# Study Guide: Binder Swaps Against a TerB Family Protein

The target is a TerB family tellurite resistance protein from *Campylobacter*. The structures and the effects on binding described here are all computed by a structural model; they are plausible, but no experiment has checked them.

Target sequence: MGFDIKCKFLSLFREFLVYHHRSLEFRAKVFAAIISAKLNPEEDDFENLYDISSEIYGSDENRKLVLIETTKEYVSRIKRKDPMTLDSLLLAIDQAIRANKNYALKIDFEHLRRLIDADEYEGLVQQRVYDFLLYEVKTYAPNR

Starting binder sequence: MSKLLKKVYKEMAEFWDKYGLDSDDFLDFYYKNITSDPNEYPESPEELGEIFKEFKKYVLENQ

In silico complex, binder last:
């Protein structure tokens, strides 16, 4: 009885959320930029990202899953050279921040440091991506 | 879709545009301030509209 009305409303509400989750996609781009900068991204990187997503979204498993799968898709595209590159992803991140400076506030550098590999070869480009993002936030983040 | 729901969605989308927000920001507010149950959602267009009014107040007070 009330189940059908509630179920219909929830379906429409979920559709609305899909249309309006650009900041989740932005987060996915940032995480994908750090992870794809490794020579050899591994499943452990995405396990670490799951832990990070729990700090961002708490127990909201739906948003955690969307973040992880979207991040995996971007990393996969870069590794396939389809024709997304790390440079094109960084450009998209810059363009997004310039268009909506609140996006700079969604970058947490403690989270990013946890994704940077301690091995010098794996982490070299990751550190450069980190420094780029730090410059972006310093340049564009609004004063609160 | 009901007339009320269309109106609420239009107002939400306009507010998102004006303040550089989206549904992710709204859900952060909802699960921080309205309910601790991550499986709970607004149950009706009326409830969504009332919570959205609270979200707008929160955003404007924290400018």
């Amino acid at each position: 009885m009330g189940f059908d009305i509630k179920c219909k409303f929830l379906s429409l509400f979920r559709e609305f959320l899909v249309y309006h989750h650009r900041s989740l996609e932005f987060r996915a781009k940032v995480f994908a930029a750090i992870i794809s900068a490794k020579l050899n991204p591994e499943e452990d990187d995405f396990e670490n990202l799951y832990d990070i997503s729990s700090e961002i979204y708490g127990s909201d498993e739906n948003r955690k899953l969307v973040l992880i799968e979207t991040t995996k898709e971007y990393v996969s595209r870069i590794k396939r050279k389809d024709p997304m590159t790390l440079d094109s992803l960084l450009l998209a991140i810059d363009q997004a921040i310039r268009a909506n400076k609140n996006y700079a506030l969604k970058i947490d550098f403690e989270h990013l440091r946890r994704l940077i590999d301690a091995d010098e070869y794996e982490g070299l480009v990751q550190q450069r991506v980190y420094d780029f993002l730090l410059y972006e936030v310093k340049t564009y983040a609004p004063n609160r | 879709m009901s007339k009320l729901l269309k109106k609420v969605y239009k107002e939400m989308a306009e507010f998102w545009d004006k303040y550089g927000l989206d549904s992710d920001d709204f859900l952060d507010f909802y699960y921080k301030n309205i309910t601790s149950d991550p499986n709970e959602y607004p149950e009706s267009p009326e409830e969504l509209g009332e919570i959205f009014k609270e979200f707008k107040k929160y955003v404007l007070e924290n400018q």

## 1. L27D

What happens if L27, in the binder's helix 2, becomes aspartate? L27D is predicted to diminish binding, so the starting design remains the current lead. L27 packs against the target's L17 and R63. The model gives no trustworthy placement for D27, so its new contacts are unknown. A likely reason is that a charged side chain is a poor replacement for a greasy one beside L17, even with the positive R63 nearby.

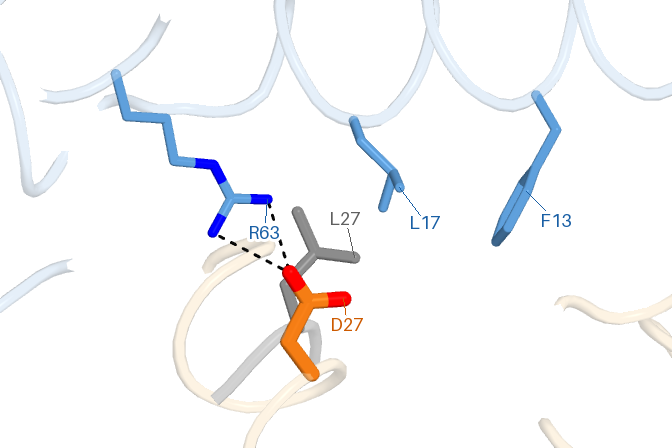
Close-up of L27D with the target's F13, L17 and R63; the old side chain is gray, the new one orange and the target's residues blue. Here and below, any dashes link polar atoms that lie close in one sampled model; the description keeps to bonds found in a majority of the models.

## 2. D22E + D24M

Can D22, in the loop before helix 2, be lengthened to glutamate while D24, in helix 2, becomes methionine? The pair is predicted to weaken binding, and the current lead stays. D22 touches the target's H20, H21 and S23, and its side chain hydrogen-bonds to S23 and to the backbone of R22 and S23. D24 forms salt bridges with the target's R27 and R63 and a hydrogen bond with Y57. The pair has no reliable modelled pose. Methionine has no charge to offer the two arginines, which may contribute, but the trial cannot separate the two swaps.

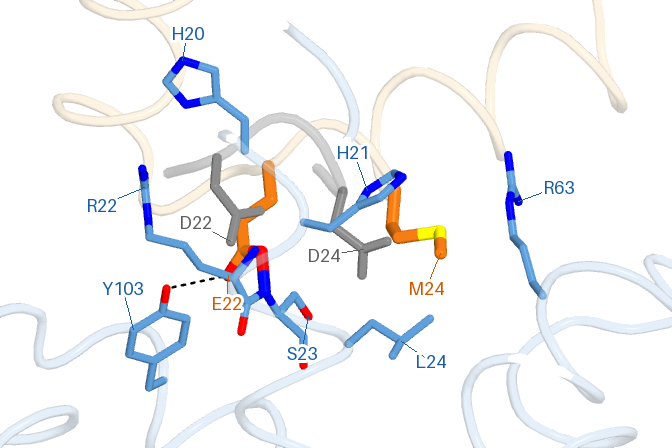
Close-up of D22E + D24M with the target's H20, H21, R22, S23, L24, R63 and Y103.

## 3. P42L

Would a leucine serve better than P42, in the loop leading to helix 3? P42L is modelled as binding less well, so the current lead is unchanged. The proline rests on two target phenylalanines, F9 and F13. Leucine is also greasy, so loss of hydrophobic character does not explain the result. The position of L42 is uncertain, and its contacts offer no explanation.

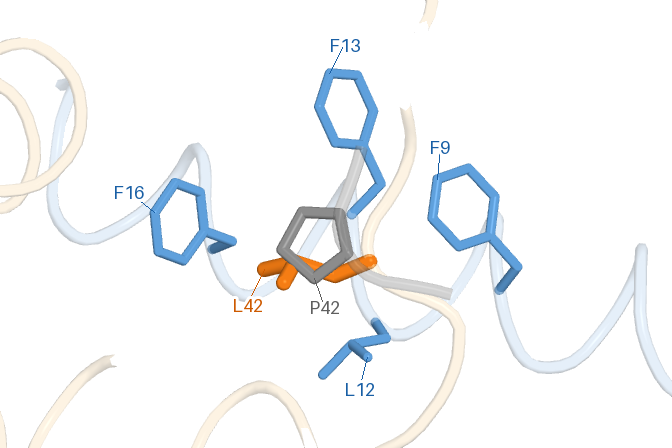
Close-up of P42L with the target's F9, L12, F13 and F16.

## 4. Y41R + E43M

In the same loop, what if Y41 becomes arginine and E43 becomes methionine? Together they are predicted to reduce binding, and neither is carried forward. Y41 packs on the target's L10 and F13 and hydrogen-bonds to N62, while E43 forms a salt bridge with K6. No dependable pose shows what replaces these contacts. Removing the negative charge that faces K6 is a plausible cost, though the share owed to each swap is unknown.

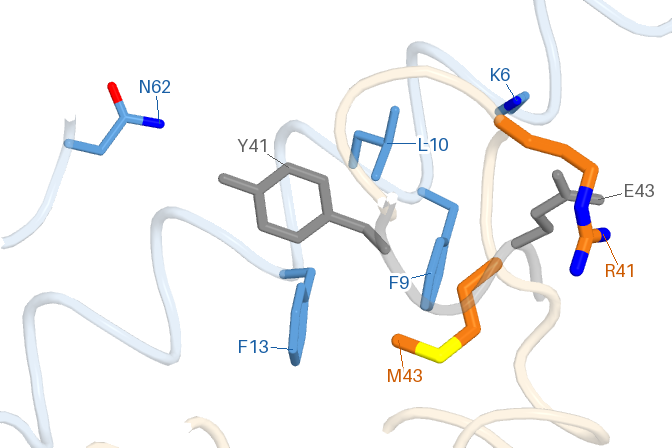
Close-up of Y41R + E43M, laid onto the earlier design's pose, with the target's K6, F9, L10, F13 and N62.

## 5. W16L + P42F

Does it help to trade W16, in helix 1, for leucine and P42 for phenylalanine? The expected effect is poorer binding, and the current lead holds. W16 packs on the target's H20, and P42 on F9 and F13. The model is not sure where either new side chain goes. Leucine is smaller than tryptophan and lacks its aromatic ring, so it may cover H20 less well, but this trial alone cannot assign the loss.

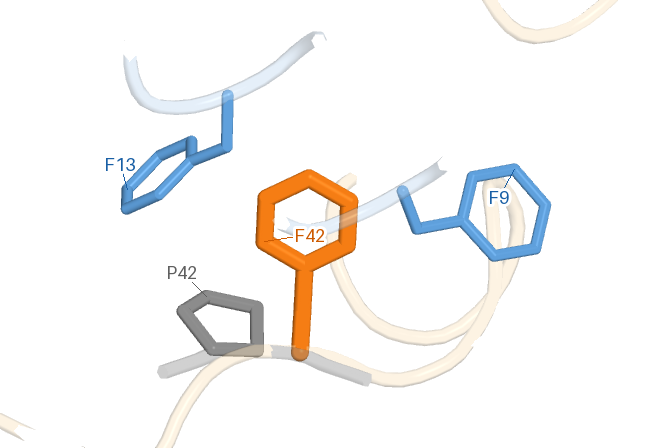
Close-up of P42F with the target's F9 and F13.

## 6. Y9F + P38G

What if Y9, in helix 1, loses its hydroxyl as phenylalanine, while P38, in the loop after helix 2, becomes glycine? This pair is predicted to boost binding by a large margin and becomes the current lead. Y9 hydrogen-bonds to the backbone of the target's L12 and F13 and packs on F13 and F16. F9 gives up those hydrogen bonds but packs on L12, F13 and F16. P38 packs on the target's S59; G38 instead makes a backbone hydrogen bond to S59, as does the binder's S36. A less polar residue 9 may suit this greasy patch, but the two swaps came together, so the credit stays shared.

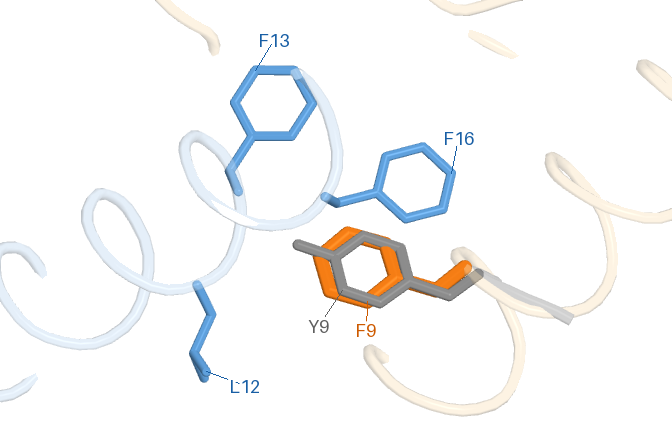
Close-up of Y9F with the target's L12, F13 and F16.

## 7. S23R

Can S23, at the start of helix 2, be replaced by a long, positive arginine? S23R is predicted to cut binding sharply, and the current lead stays. S23 packs on the target's L17 and H20 and pairs backbone to backbone with H20. R23 keeps all of that and adds H21, but its charge lies close to the target's R63, which is also positive. That repulsion is a likely cost. Contacts elsewhere also disappear: L27 with L17, Y31 with D60, and S36 with S59.

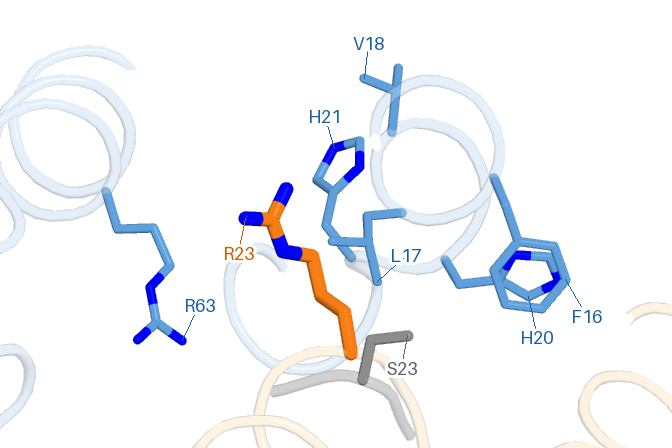
Close-up of S23R with the target's F16, L17, V18, H20, H21 and R63.

## 8. P42F

How does P42F fare alone, on the current lead? It is again predicted to diminish binding, and proline is retained. F42 packs on the same target residues as P42, F9 and F13. Elsewhere the binder's A13 gains F16 and S23 gains a hydrogen bond to the backbone of L17, while Y41 loses F13. This list does not account for the decline; perhaps the larger ring is harder to fit in the same space.

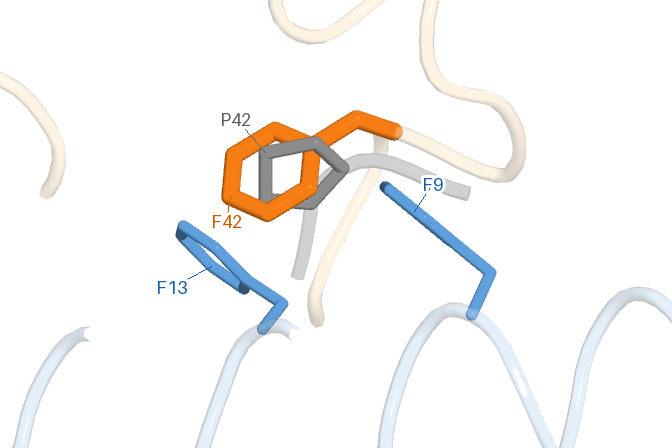
Close-up of P42F on the current lead with the target's F9 and F13.

## 9. L27I

If aspartate is unsuitable at position 27, is isoleucine, leucine's close relative, acceptable? L27I is predicted to lower binding greatly, so L27 stays. I27 still packs on the target's L17 and R63, and the binder's D24 even gains a hydrogen bond to H21, while S36 loses its bond to S59. The contacts hardly explain so large a drop. Isoleucine has the same size and greasiness but a different shape, so the fit here may be exacting.

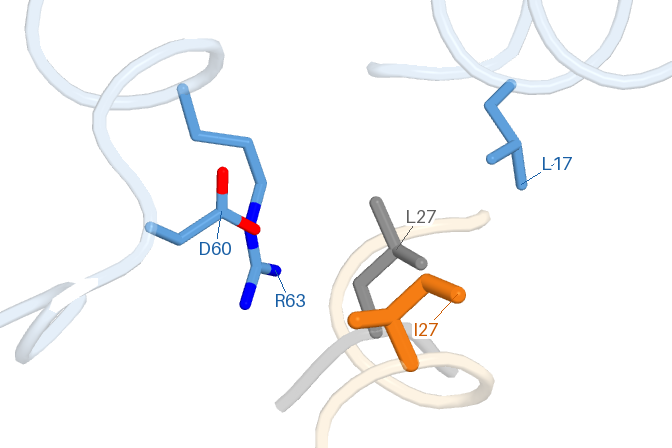
Close-up of L27I with the target's L17, D60 and R63.

## 10. W16I

What does W16I do without a partner swap? Binding is expected to fall steeply, and the current lead is kept. In this lead, W16 packs on the target's F16 and H20. I16 has no confidently modelled position. Isoleucine is greasy but smaller and not aromatic, so it probably cannot cover both residues as tryptophan does.

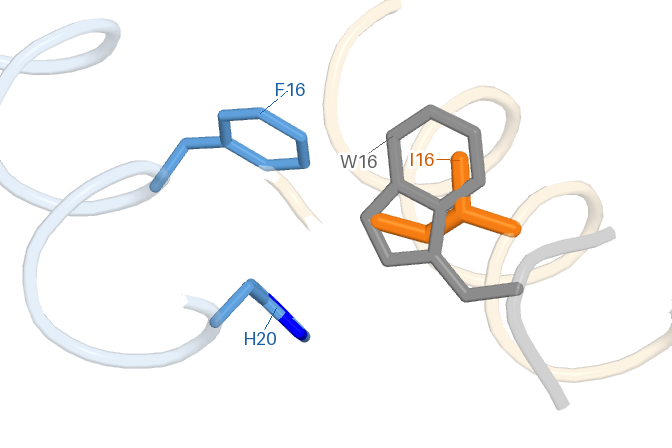
Close-up of W16I with the target's F16 and H20.

## 11. F9M

Can F9, in helix 1, give way to a flexible methionine? F9M is predicted to strengthen binding considerably and becomes the current lead. M9 packs on the same three target residues as F9: L12, F13 and F16. Around it, A13 gains F16, S23 gains a hydrogen bond to the backbone of L17, and D24 gains a salt bridge with K106. Methionine's flexible, greasy chain may settle more easily among these side chains than a rigid ring.

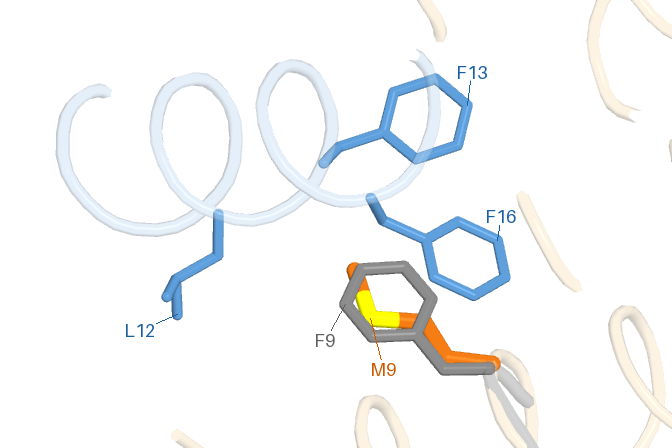
Close-up of F9M with the target's L12, F13 and F16.

## 12. S23N

Is asparagine, polar but uncharged, tolerated at position 23? S23N is predicted to harm binding badly, and serine remains. S23 packs on the target's L17 and H20, its side chain hydrogen-bonds to their backbone, and its own backbone pairs with H20. The model cannot place N23 with confidence. Since asparagine is polar too, its greater size is the likelier problem.

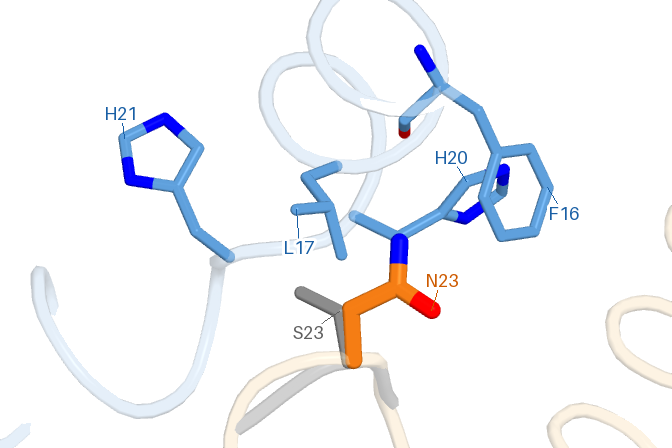
Close-up of S23N with the target's F16, L17, H20 and H21.

## 13. W16F

Would phenylalanine, which keeps an aromatic ring, be enough at position 16? W16F is still predicted to cause a large loss of binding, so the current lead stands. F16 of the binder packs on the target's F16 and H20, just as W16 does, but A13 loses the target's F16 and D24 loses its salt bridge with K106. An aromatic ring alone seems insufficient; tryptophan's larger surface may matter.

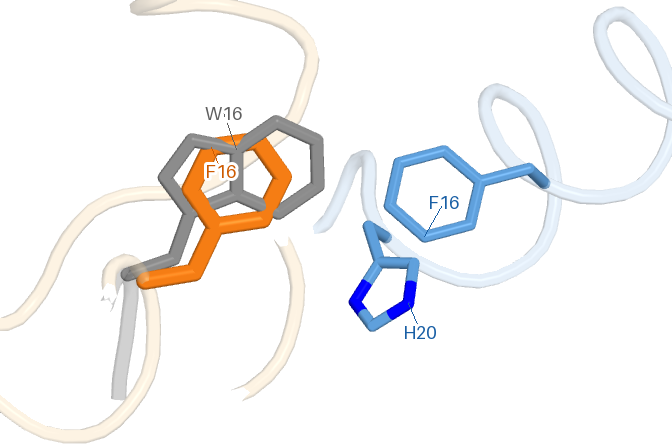
Close-up of W16F with the target's F16 and H20.

## 14. D25Y

What if D25, in helix 2, trades its negative charge for a tyrosine ring? D25Y is predicted to impair binding severely and is set aside. D25 forms a salt bridge with the target's K106, whereas Y25 only packs against that lysine. The backbone hydrogen bonds from Y19 and G20 to the target's N102 also vanish. Losing the opposite charge facing K106 is a reasonable explanation.

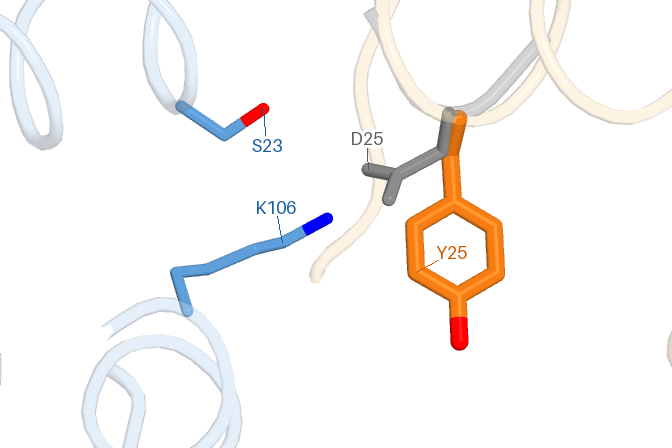
Close-up of D25Y with the target's S23 and K106.

## 15. P45L

Can P45, in helix 3, become leucine? P45L is predicted to weaken binding strongly, so proline stays. P45 packs on the target's F9, but L45 makes little contact with it. M1 and M9 of the binder also lose their packing on L12. Leucine is greasy too, so the rigid shape of proline may be what counts.

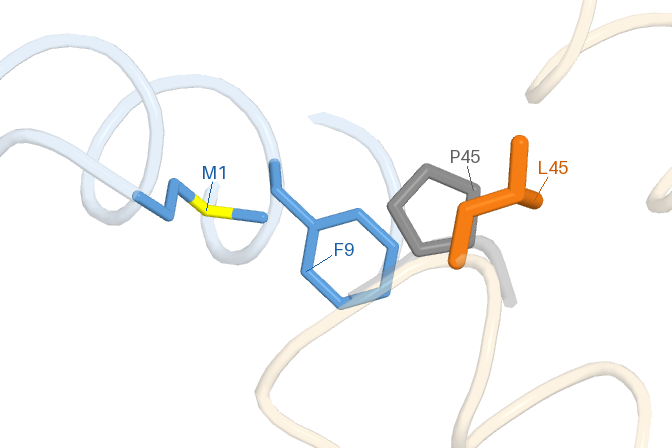
Close-up of P45L with the target's M1 and F9.

## 16. P45E

Does a charged glutamate do any better at position 45? P45E is also predicted to reduce binding, though by less than a large margin, and the current lead is unchanged. E45 still packs on the target's F9, while D24, elsewhere, loses its salt bridge with K106. Here too the loss of proline's rigidity may matter, but the contacts leave the cause open.

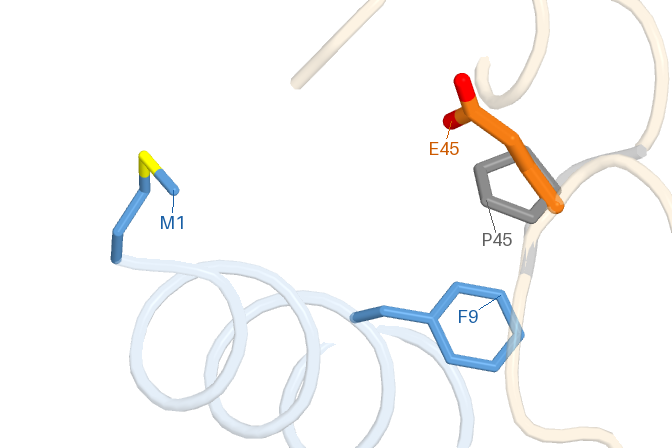
Close-up of P45E with the target's M1 and F9.

## 17. G20N + L48E

What follows if G20, in the loop after helix 1, becomes asparagine and L48, in helix 3, becomes glutamate? The pair is predicted to depress binding heavily, and neither swap is kept. G20 makes backbone hydrogen bonds to the target's N100 and N102, and L48 packs on F9 and F13. The variant's pose is unreliable. A charge facing two phenylalanines is a likely handicap, but G20N may contribute as well.

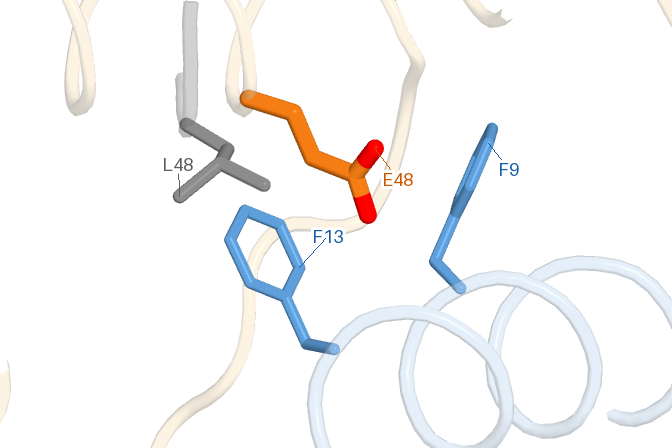
Close-up of L48E with the target's F9 and F13.

## 18. Y41L

Would Y41, in the loop before helix 3, do better as a plain greasy leucine? Y41L is predicted to improve binding, a clear gain though not a large one, and becomes the current lead. Y41 packs on the target's L10 and R14; L41 keeps only R14, and M9 loses L12 and F13. With fewer contacts listed, the gain is not explained by them.

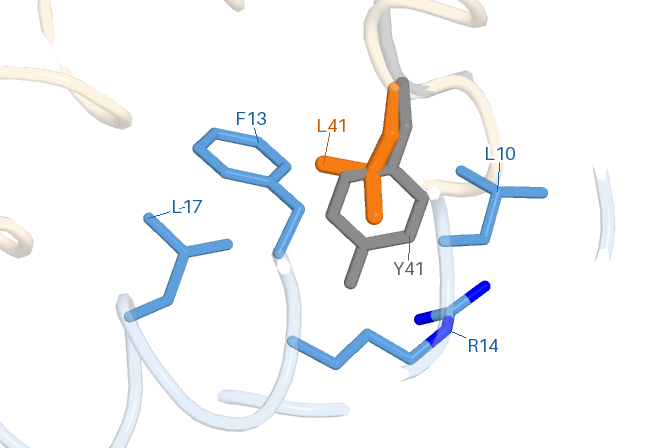
Close-up of Y41L with the target's L10, F13, R14 and L17.

## 19. M12K + Y19F

Finally, can M12 become lysine and Y19 phenylalanine, both in helix 1? Together they are predicted to reduce binding greatly, so the current lead survives. M12 packs on the target's F16, and Y19 uses its backbone to hydrogen-bond to N102. No firm pose is available for the pair. Placing a positive charge where a greasy chain meets F16 is a probable cost, though the effect of Y19F cannot be separated.

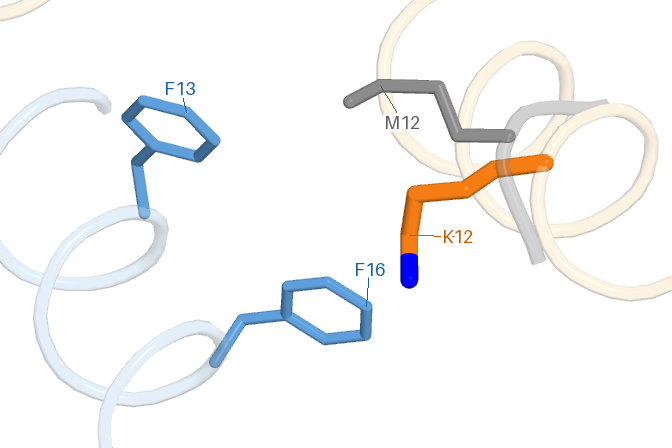
Close-up of M12K with the target's F13 and F16.

## The final design

The overall best is the lead from trial 18, which carries Y9M, P38G and Y41L relative to the start and is predicted to bind far better than it.

Final binder sequence: MSKLLKKVMKEMAEFWDKYGLDSDDFLDFYYKNITSDGNELPESPEELGEIFKEFKKYVLENQ

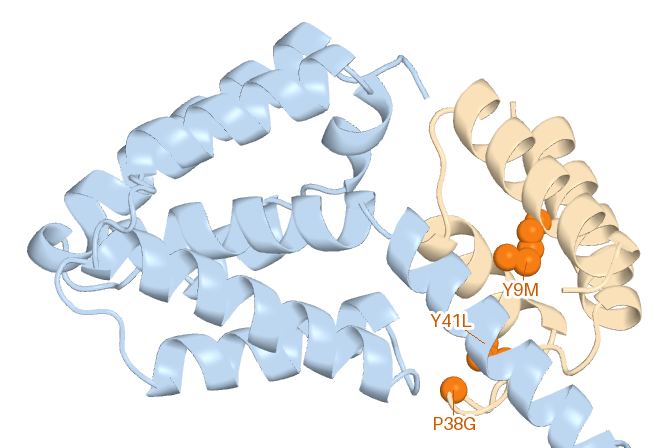
The whole final complex, with the target pale blue, the binder pale orange and the side chains that differ from the start shown as orange spheres.

## What this target wants from a binder

The predictions favor a greasy face on helix 1 against the target's L12, F13 and F16. Position 9 favors an uncharged, flexible methionine over phenylalanine. Position 16 favors tryptophan: both smaller replacements tried alone, isoleucine and phenylalanine, are predicted to cost a great deal. M12 probably belongs to the same greasy face, but its only test was shared.

In helix 2, position 27 favors leucine specifically, since even isoleucine is predicted to fare far worse. Position 23 favors small, polar serine over arginine or asparagine. Negative charges suit the target's basic residues: D25 faces K106, and its loss is predicted to be costly. D24 faces R27, R63 and K106, and E43, in a loop, faces K6, but these two were tested only alongside other swaps.

Near the target's F9 and F13, the predictions favor proline at positions 42 and 45; neither greasy nor, at 45, charged substitutes help. L48 also looks best left greasy, with the same caution about a shared trial. Position 41 favors leucine over tyrosine, for reasons the contacts do not reveal. Glycine at 38 arrived with a helpful partner, so its own value remains open.

What to avoid, then, is charge set against the greasy patch, positive charge near R63, and the assumption that a similar side chain, or an unchanged set of contacts, means unchanged binding.